# Tuning a nanobody against a bacterial branched-chain amino acid ABC transporter substrate-binding protein

The surface this nanobody covers is mostly helical: two stretches of the target, with leucine and aromatic side chains set among amides and acids. The target is a bacterial branched-chain amino acid ABC transporter substrate-binding protein, possibly just one domain of it. Nothing here is measured, since the structures are predictions and every outcome comes from scoring their interfaces.

Target: MSVVDKDTVDGIALSEDKVIKLLITDHLAWEEEYEHLLILQDKINSYLAFCESGQYKEVYEDCEAESVVFEIHFLYEPTQNAYKFLEQIPAQAGELSVAIECRVSGDSDNR

Starting nanobody: EVQLVESGGGLVQAGGSLRLSCVASGIIYIILIMAWYRQPPGNERDWVATIFLDDTNYADSVKGRFTVSRDNAKNTLYLQMNSLEPEDTATYYCWDERNRIWGQGTLVTVSS

Computed backbone of the complex, before any changes:
Amino acid sequence: MSVVDKDTVDGIALSEDKVIKLLITDHLAWEEEYEHLLILQDKINSYLAFCESGQYKEVYEDCEAESVVFEIHFLYEPTQNAYKFLEQIPAQAGELSVAIECRVSGDSDNR
Amino acid sequence: EVQLVESGGGLVQAGGSLRLSCVASGIIYIILIMAWYRQPPGNERDWVATIFLDDTNYADSVKGRFTVSRDNAKNTLYLQMNSLEPEDTATYYCWDERNRIWGQGTLVTVSS
């Protein structure tokens, strides 16, 4: 399951009592940036629908989640346009309280 | 299902201004690339403008008069139309390029 499979959740976890993490695994290179961004848009919209519908409660019954994190694991470093796109998502998601976190394979994690 | 809803059309005098809006109806939905088209009475739909992230492009006939913008907090796409001419009279449509979805349109009539 990965970013190209818009109808699936690549991973889900409950971090802390009130935060749901949704994983996106993005294996695509950036030579086709435009198409890559559209694929990423589709995946993010599916996750927004998943959250807005409350479907995560089928996994975590009685969950009182107050916020959601989309944690995106990129095989390749995102472009500047990709970062611009991702930075806009929390404002566009409105009251859903979504945050975006990015990880790039092979880079040292910031501790 | 996503439905696009335009609003803000109406009757305006030549030289006047209007601002059109386009939103996805009833759901939270992120659209990376959107376009405005217009259909003058008795004619085919013509491309007006496109926005992709922060990049905008315009048809020559509207450059300098029309501006596309986005309000991320309202998840709304705007078309600011200034210095309107009678030739701008048309039904204006927003277009979701990825999903190939048209809005229902909003009528703009520019009188002389």
């Amino acid at each position: 399951m990965s970013v190209v499979d818009k109808d699936t959740v690549d991973g889900i976890a409950l971090s802390e009592d009130k935060v749901i993490k949704l994983l996106i695994t993005d294996h695509l290179a950036w030579e086709e940036e435009y198409e890559h961004l559209l694929i990423l848009q589709d995946k993010i919209n599916s996750y927004l629908a998943f959250c807005e519908s409350g479907q995560y409660k089928e996994v975590y019954e009685d969950c009182e989640a107050e916020s959601v994190v989309f944690e995106i694991h990129f095989l390749y470093e995102p472009t500047q346009n990709a970062y611009k796109f991702l930075e806009q998502i929390p404002a566009q998601a409105g009251e859903l309280s979504v945050a975006i976190e990015c990880r790039v394979s092979g880079d040292s994690d910031n501790r | 299902e996503v439905q696009l809803v335009e609003s803000g059309g109406g009757l305006v005098q030549a030289g006047g201004s209007l601002r059109l809006s386009c939103v996805a109806s009833g759901i939270i939905y992120i659209i990376l690339i959107m376009a405005w088209y217009r259909q003058p009475p008795g004619n085919e739909r013509d491309w007006v403008a496109t926005i992709f992230l922060d990049d905008t492009n315009y048809a020559d006939s509207v450059k300098g008069r029309f501006t596309v913008s986005r309000d991320n907090a309202k998840n709304t796409l705007y078309l600011q139309m200034n210095s309107l001419e009678p030739e701008d009279t048309a039904t204006y449509y927003c277009w979701d390029e990825r999903n190939r979805i048209w809005g229902q349109g909003t009528l703009v009539t520019v009188s002389s």

Numbering is sequential along each chain, with no antibody scheme. Changes are always in the binder, and each round is compared with the parent, the best design up to that point.

## Round 1: Y29->N and L53->H

Y29 in CDR1 rests against target N45, while L53 in CDR2 lies on target N81 and F85. The variant scores far below the parent, with no reliable pose predicted. Histidine may be a poor substitute for leucine beside F85, but the shorter residue at 29 could equally be responsible.

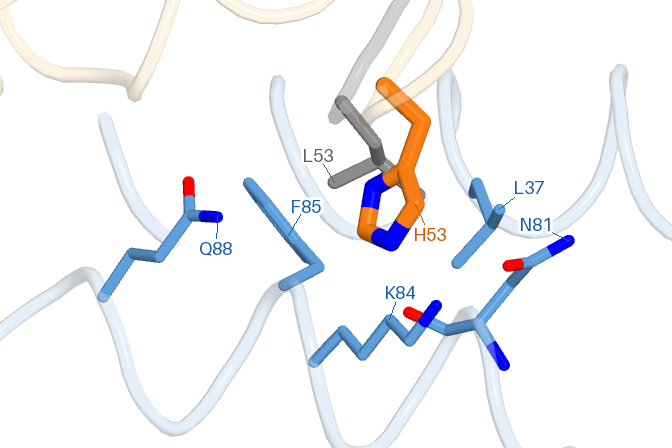
L53->H laid onto the parent's pose near target N81, K84 and F85, with the old side chain gray, the new one orange and target residues blue. Throughout, dashed lines are the polar contacts of just the one model drawn; the discussion ignores those that don't recur across predictions.

## Round 2: Y29->Q and I31->R

Both sit in CDR1, where Y29 meets target N45 and I31 only grazes target Q41. This pair is superior by the score and becomes the parent.

Q29 keeps the N45 contact, and R31 hydrogen-bonds to target Q92 through its backbone. Binder N72, in the framework, gains a hydrogen bond to target Q88, while binder R98 loses its salt bridge to target E35. A better-seated loop could explain the gain, though neither change is isolated.

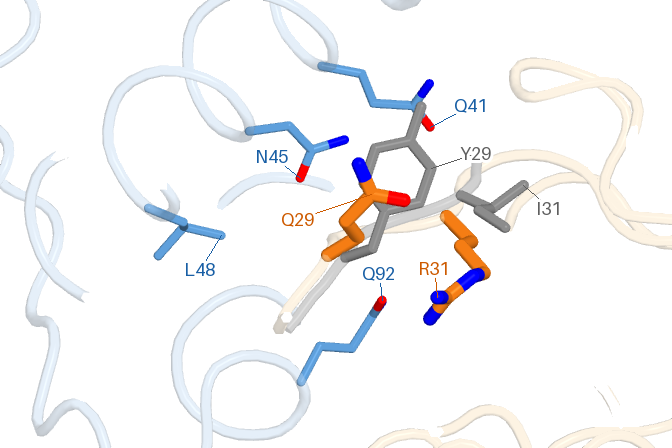
Y29->Q and I31->R with target Q41, N45, L48 and Q92.

## Round 3: L53->Y and R98->V

L53 touches target N81 and F85. R98, in CDR3, leans on target L38 and forms a salt bridge with target D42. The score falls far below the parent's, and the model cannot place the binder confidently. Valine cannot pair with D42, and tyrosine may crowd the leucine's site; either could matter.

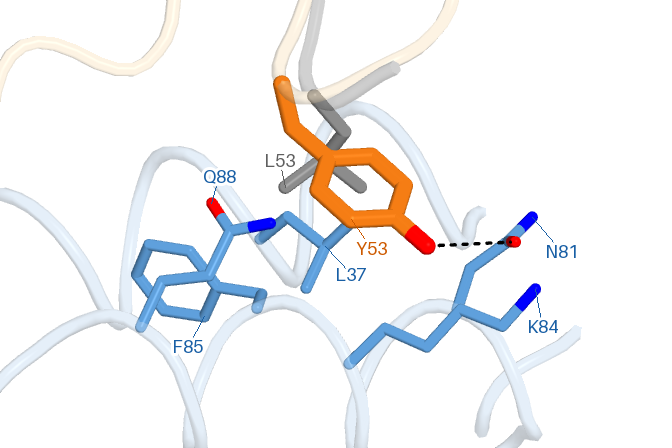
L53->Y near target N81, K84, F85 and Q88.

## Round 4: G26->F and L32->I

In CDR1, G26 hardly reaches target E52, whereas L32 nestles among target L37, L38, Q41 and F85, with a backbone hydrogen bond to Q41. The result is inferior by the score.

I32 keeps those contacts, and F26 adds nothing of note. Nearby, binder I28 trades target L96 for P90, and binder I30 trades target L48 and Q92 for Q88. That shift of the loop may be the cost, but either change could cause it.

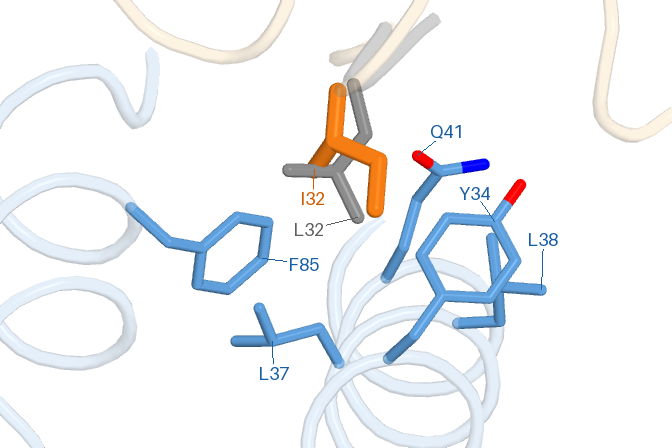
L32->I among target L37, L38, Q41 and F85.

## Round 5: L32->W

Here L32 changes alone, in its site between target L37, L38, Q41 and F85. Tryptophan scores far below leucine. It retains the backbone bond to Q41, but gives up L38 and reaches target I89. The large, flat ring probably fits this site poorly, hydrophobic as it is.

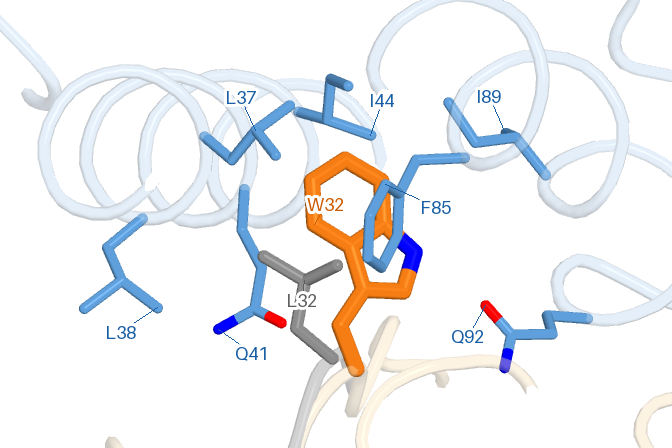
L32->W with target L37, L38, Q41, F85 and I89.

## Round 6: L32->W and D54->R

The same replacement of L32, beside target L37 and F85, comes with a charge reversal at CDR2's D54, which skims target K84 and Q88. This design is greatly inferior by the score and has no trustworthy pose. Arginine might repel K84, but tryptophan alone already does heavy damage.

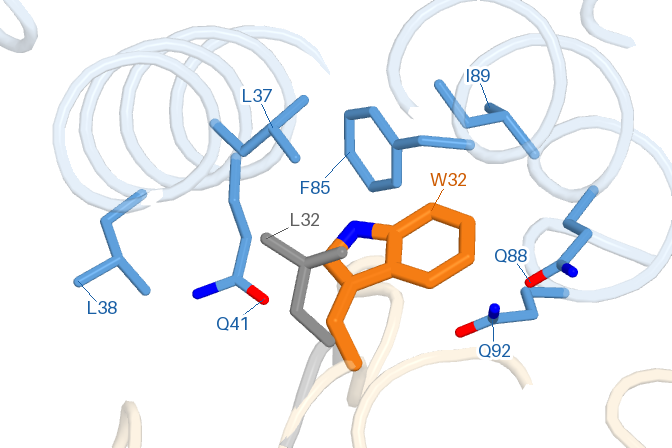
L32->W laid onto the parent's pose near target L37, L38, Q41 and F85.

## Round 7: I30->M and L32->P

I30 contacts target L48, F85, I89 and Q92, and its backbone bonds to target N45. L32 occupies the neighboring site and bonds to target Q41. Together the changes score far below the parent.

M30 keeps the N45 bond and adds one to Q41. P32 loses L37, L38 and its own backbone bond, consistent with proline having no amide hydrogen. Binder R31 also loses its bond to target Q92. New contacts appear elsewhere, but apparently do not compensate. Proline is the likelier culprit, although methionine is not tested alone.

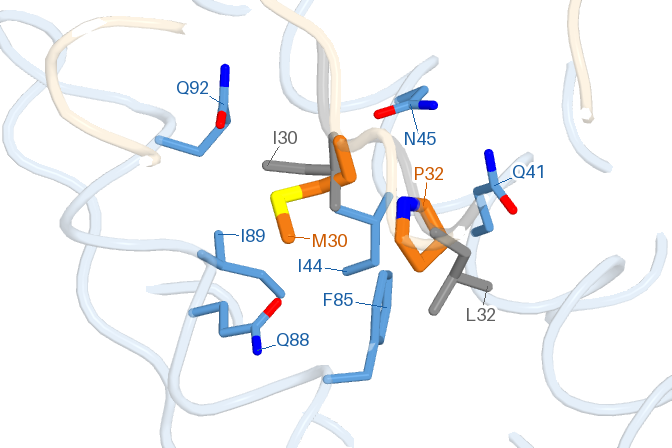
I30->M and L32->P with target Q41, N45, F85, I89 and Q92.

## Round 8: Q29->G

Q29 lies against target N45. Without its side chain, the design is inferior by a wide margin in score. G29 only brushes the target, and binder I28 loses target L96 while binder I30 loses target L48 and Q92. Glycine's flexibility may unsettle the loop, which would make this position more important than its modest contact suggests.

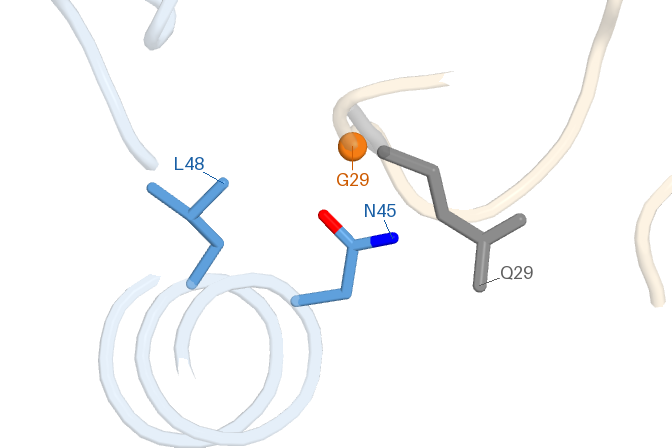
Q29->G beside target N45 and L48.

## Round 9: R31->H and R98->K

R31 bonds to target Q92 through its backbone; R98 touches target L38 and pairs with D42. The variant scores below the parent.

H31 keeps the backbone bond. K98 keeps the salt bridge and moves onto target Q41 and N45, but its positive charge sits near target K6. Binder N72 also loses its bond to target Q88. Repulsion is a plausible contributor, though histidine may share the blame.

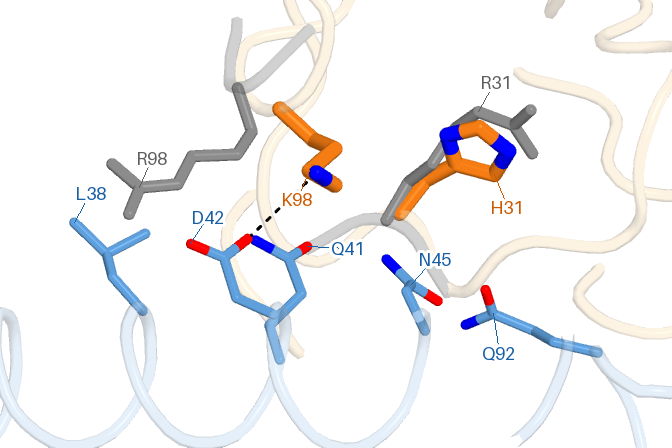
R98->K and R31->H with target L38, Q41, D42, N45 and Q92.

## Round 10: I30->S and L53->F

I30 and L53 both touch target F85, with I30 also reaching L48, I89 and Q92, and L53 reaching N81. The pair is far inferior by the score, and no dependable pose emerges. Serine puts a hydroxyl in a largely nonpolar site. This is also another ring at 53 accompanying a lost pose, though always with a second change.

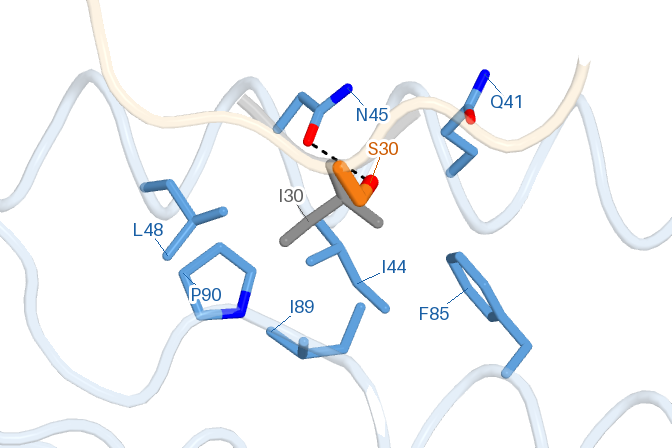
I30->S near target I44, N45, L48, F85 and I89.

## Round 11: R31->E and L32->K

These CDR1 neighbors make backbone bonds to target Q92 and Q41, respectively, and L32 fills the space by L37, L38 and F85. The score lands far below the parent's, with the binder's placement uncertain. Burying lysine's charge there is probably costly; glutamate's share is unknown.

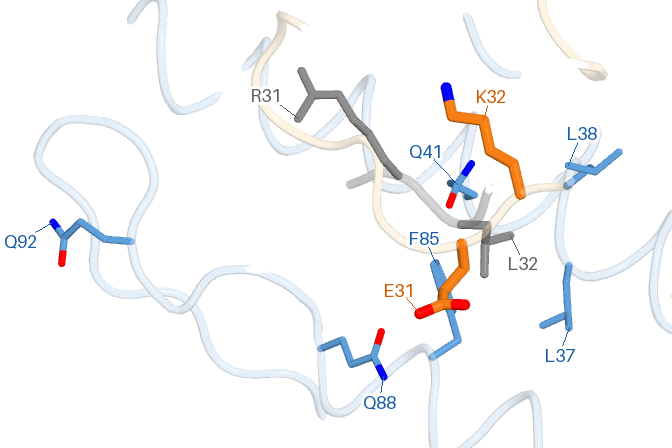
L32->K and R31->E near target L37, L38, Q41, F85 and Q92.

## Round 12: R98->Y

R98 has its contact with target L38 and its salt bridge to D42. Tyrosine scores above it and is carried forward.

Y98 lies across target Q41, D42 and N45 and hydrogen-bonds to D42. Binder I30 picks up target I44, while binder N72 loses its bond to Q88. The ring likely supplies broad packing while still satisfying the acid, without bringing a positive charge near target K6.

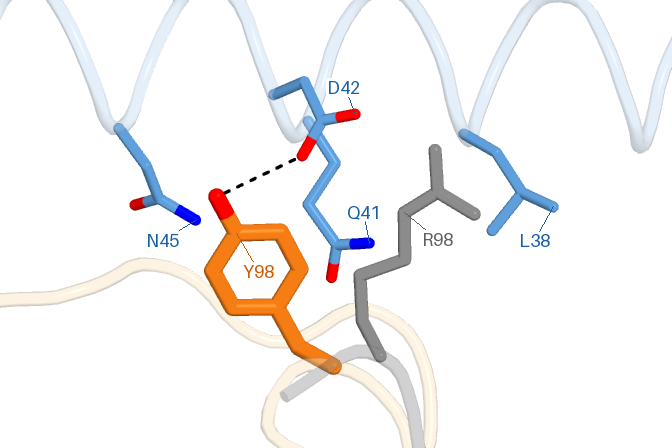
R98->Y with target L38, Q41, D42 and N45.

## Round 13: L32->I

L32, still against target L37, L38, Q41 and F85, now becomes isoleucine with no accompanying change. The score is essentially level, so the parent stays. I32 loses L38 but keeps the rest, including the backbone bond. A similarly sized aliphatic residue seems acceptable, which points toward G26->F in round 4, although the parent differed then.

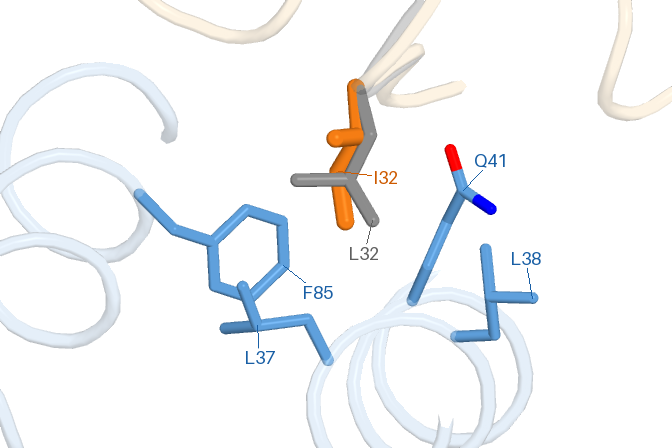
L32->I with target L37, L38, Q41 and F85.

## Round 14: I30->V and I33->T

I30 touches target I44, L48, F85, I89 and Q92 and bonds to N45. I33, also in CDR1, rests on target Y34. The trimmed design is superior by the score and takes over as parent.

V30 gives up only L48, and T33 scarcely meets Y34. Smaller side chains might let the loop settle, but the contacts do not explain the gain or show which change provides it.

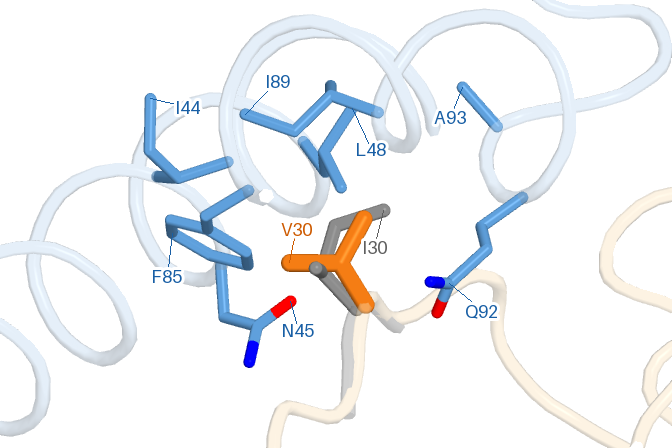
I30->V with target I44, N45, L48, F85, I89 and Q92.

## Round 15: I27->K and L53->Q

I27 in CDR1 is in only faint contact with target E52, and L53 lies on target N81, K84 and F85. The variant scores about even with the parent and is not kept.

K27 remains peripheral. Q53 still touches F85 and hydrogen-bonds to the target backbone at N81 and F85. Binder D54 gains a salt bridge to target K84, while binder V30 and R31 lose their contacts with target Q92. The gains and losses may cancel.

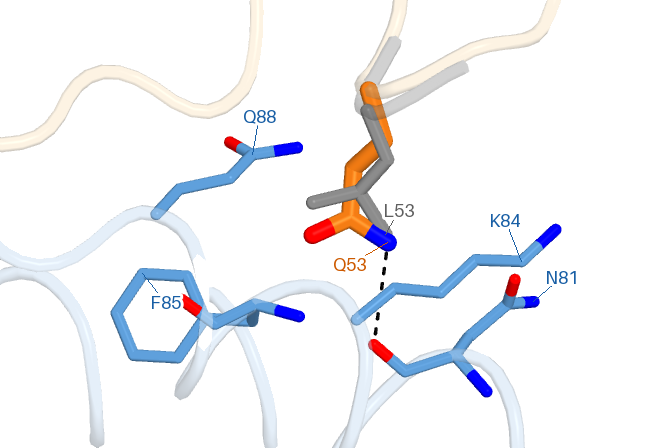
L53->Q with target N81, K84, F85 and Q88.

## Round 16: V30->A

V30 contacts target I44, F85, I89 and Q92, with its backbone bonded to N45. Alanine makes little difference to the score, and valine stays. A30 retains only F85 and the backbone bond, while binder D54 swaps its hydrogen bond to target Q88 for a salt bridge to K84. Either that compensates, or bulk at 30 matters less than backbone placement.

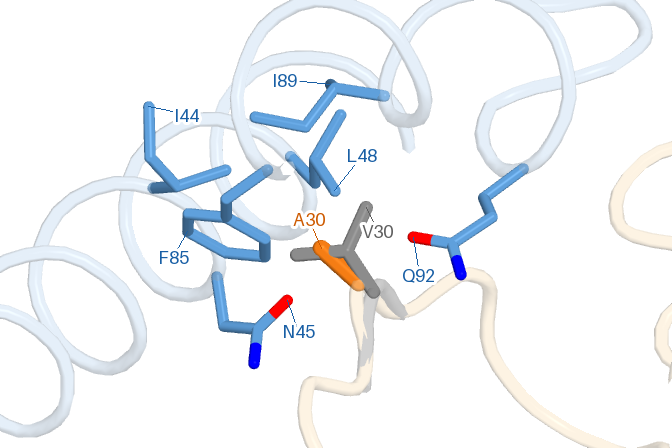
V30->A with target I44, N45, F85, I89 and Q92.

## What the predictions favor on this target

The best design is the one from round 14. It carries Y29->Q, I30->V, I31->R, I33->T and R98->Y, scores far above the start, and has a confidently predicted interface.

Final nanobody: EVQLVESGGGLVQAGGSLRLSCVASGIIQVRLTMAWYRQPPGNERDWVATIFLDDTNYADSVKGRFTVSRDNAKNTLYLQMNSLEPEDTATYYCWDEYNRIWGQGTLVTVSS

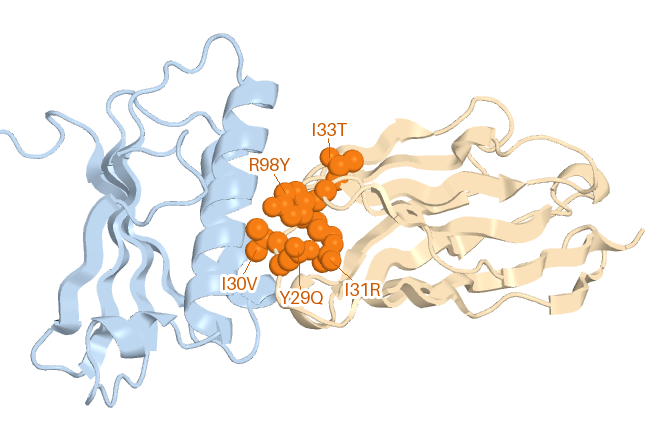
The final complex, with the target pale blue, the binder pale orange and side chains that differ from the start as orange spheres.

CDR1 carries much of the modelled interface. The backbones of binder residues 28, 30, 31 and 32 hydrogen-bond to target E52, N45, Q92 and Q41, respectively, so the loop's shape appears central. The predictions favor leucine or isoleucine at 32, a small to medium aliphatic residue at 30, and a side chain such as glutamine at 29. R31 and T33 each arrive with a partner change, so their individual value is uncertain.

In CDR3, tyrosine is favored over arginine at 98, where it packs along the helix and bonds to target D42. In CDR2, leucine suits 53 beside target F85, and glutamine appears tolerable. Binder F52 and E97 at target Y34, and N72 at target Q88 and Q92, round out the interface but are untested.

The clearest things to avoid are tryptophan at 32 and glycine at 29. Proline or lysine at 32, rings at 53, and valine or lysine at 98 also look unfavorable in the predictions, though that evidence comes only from paired changes.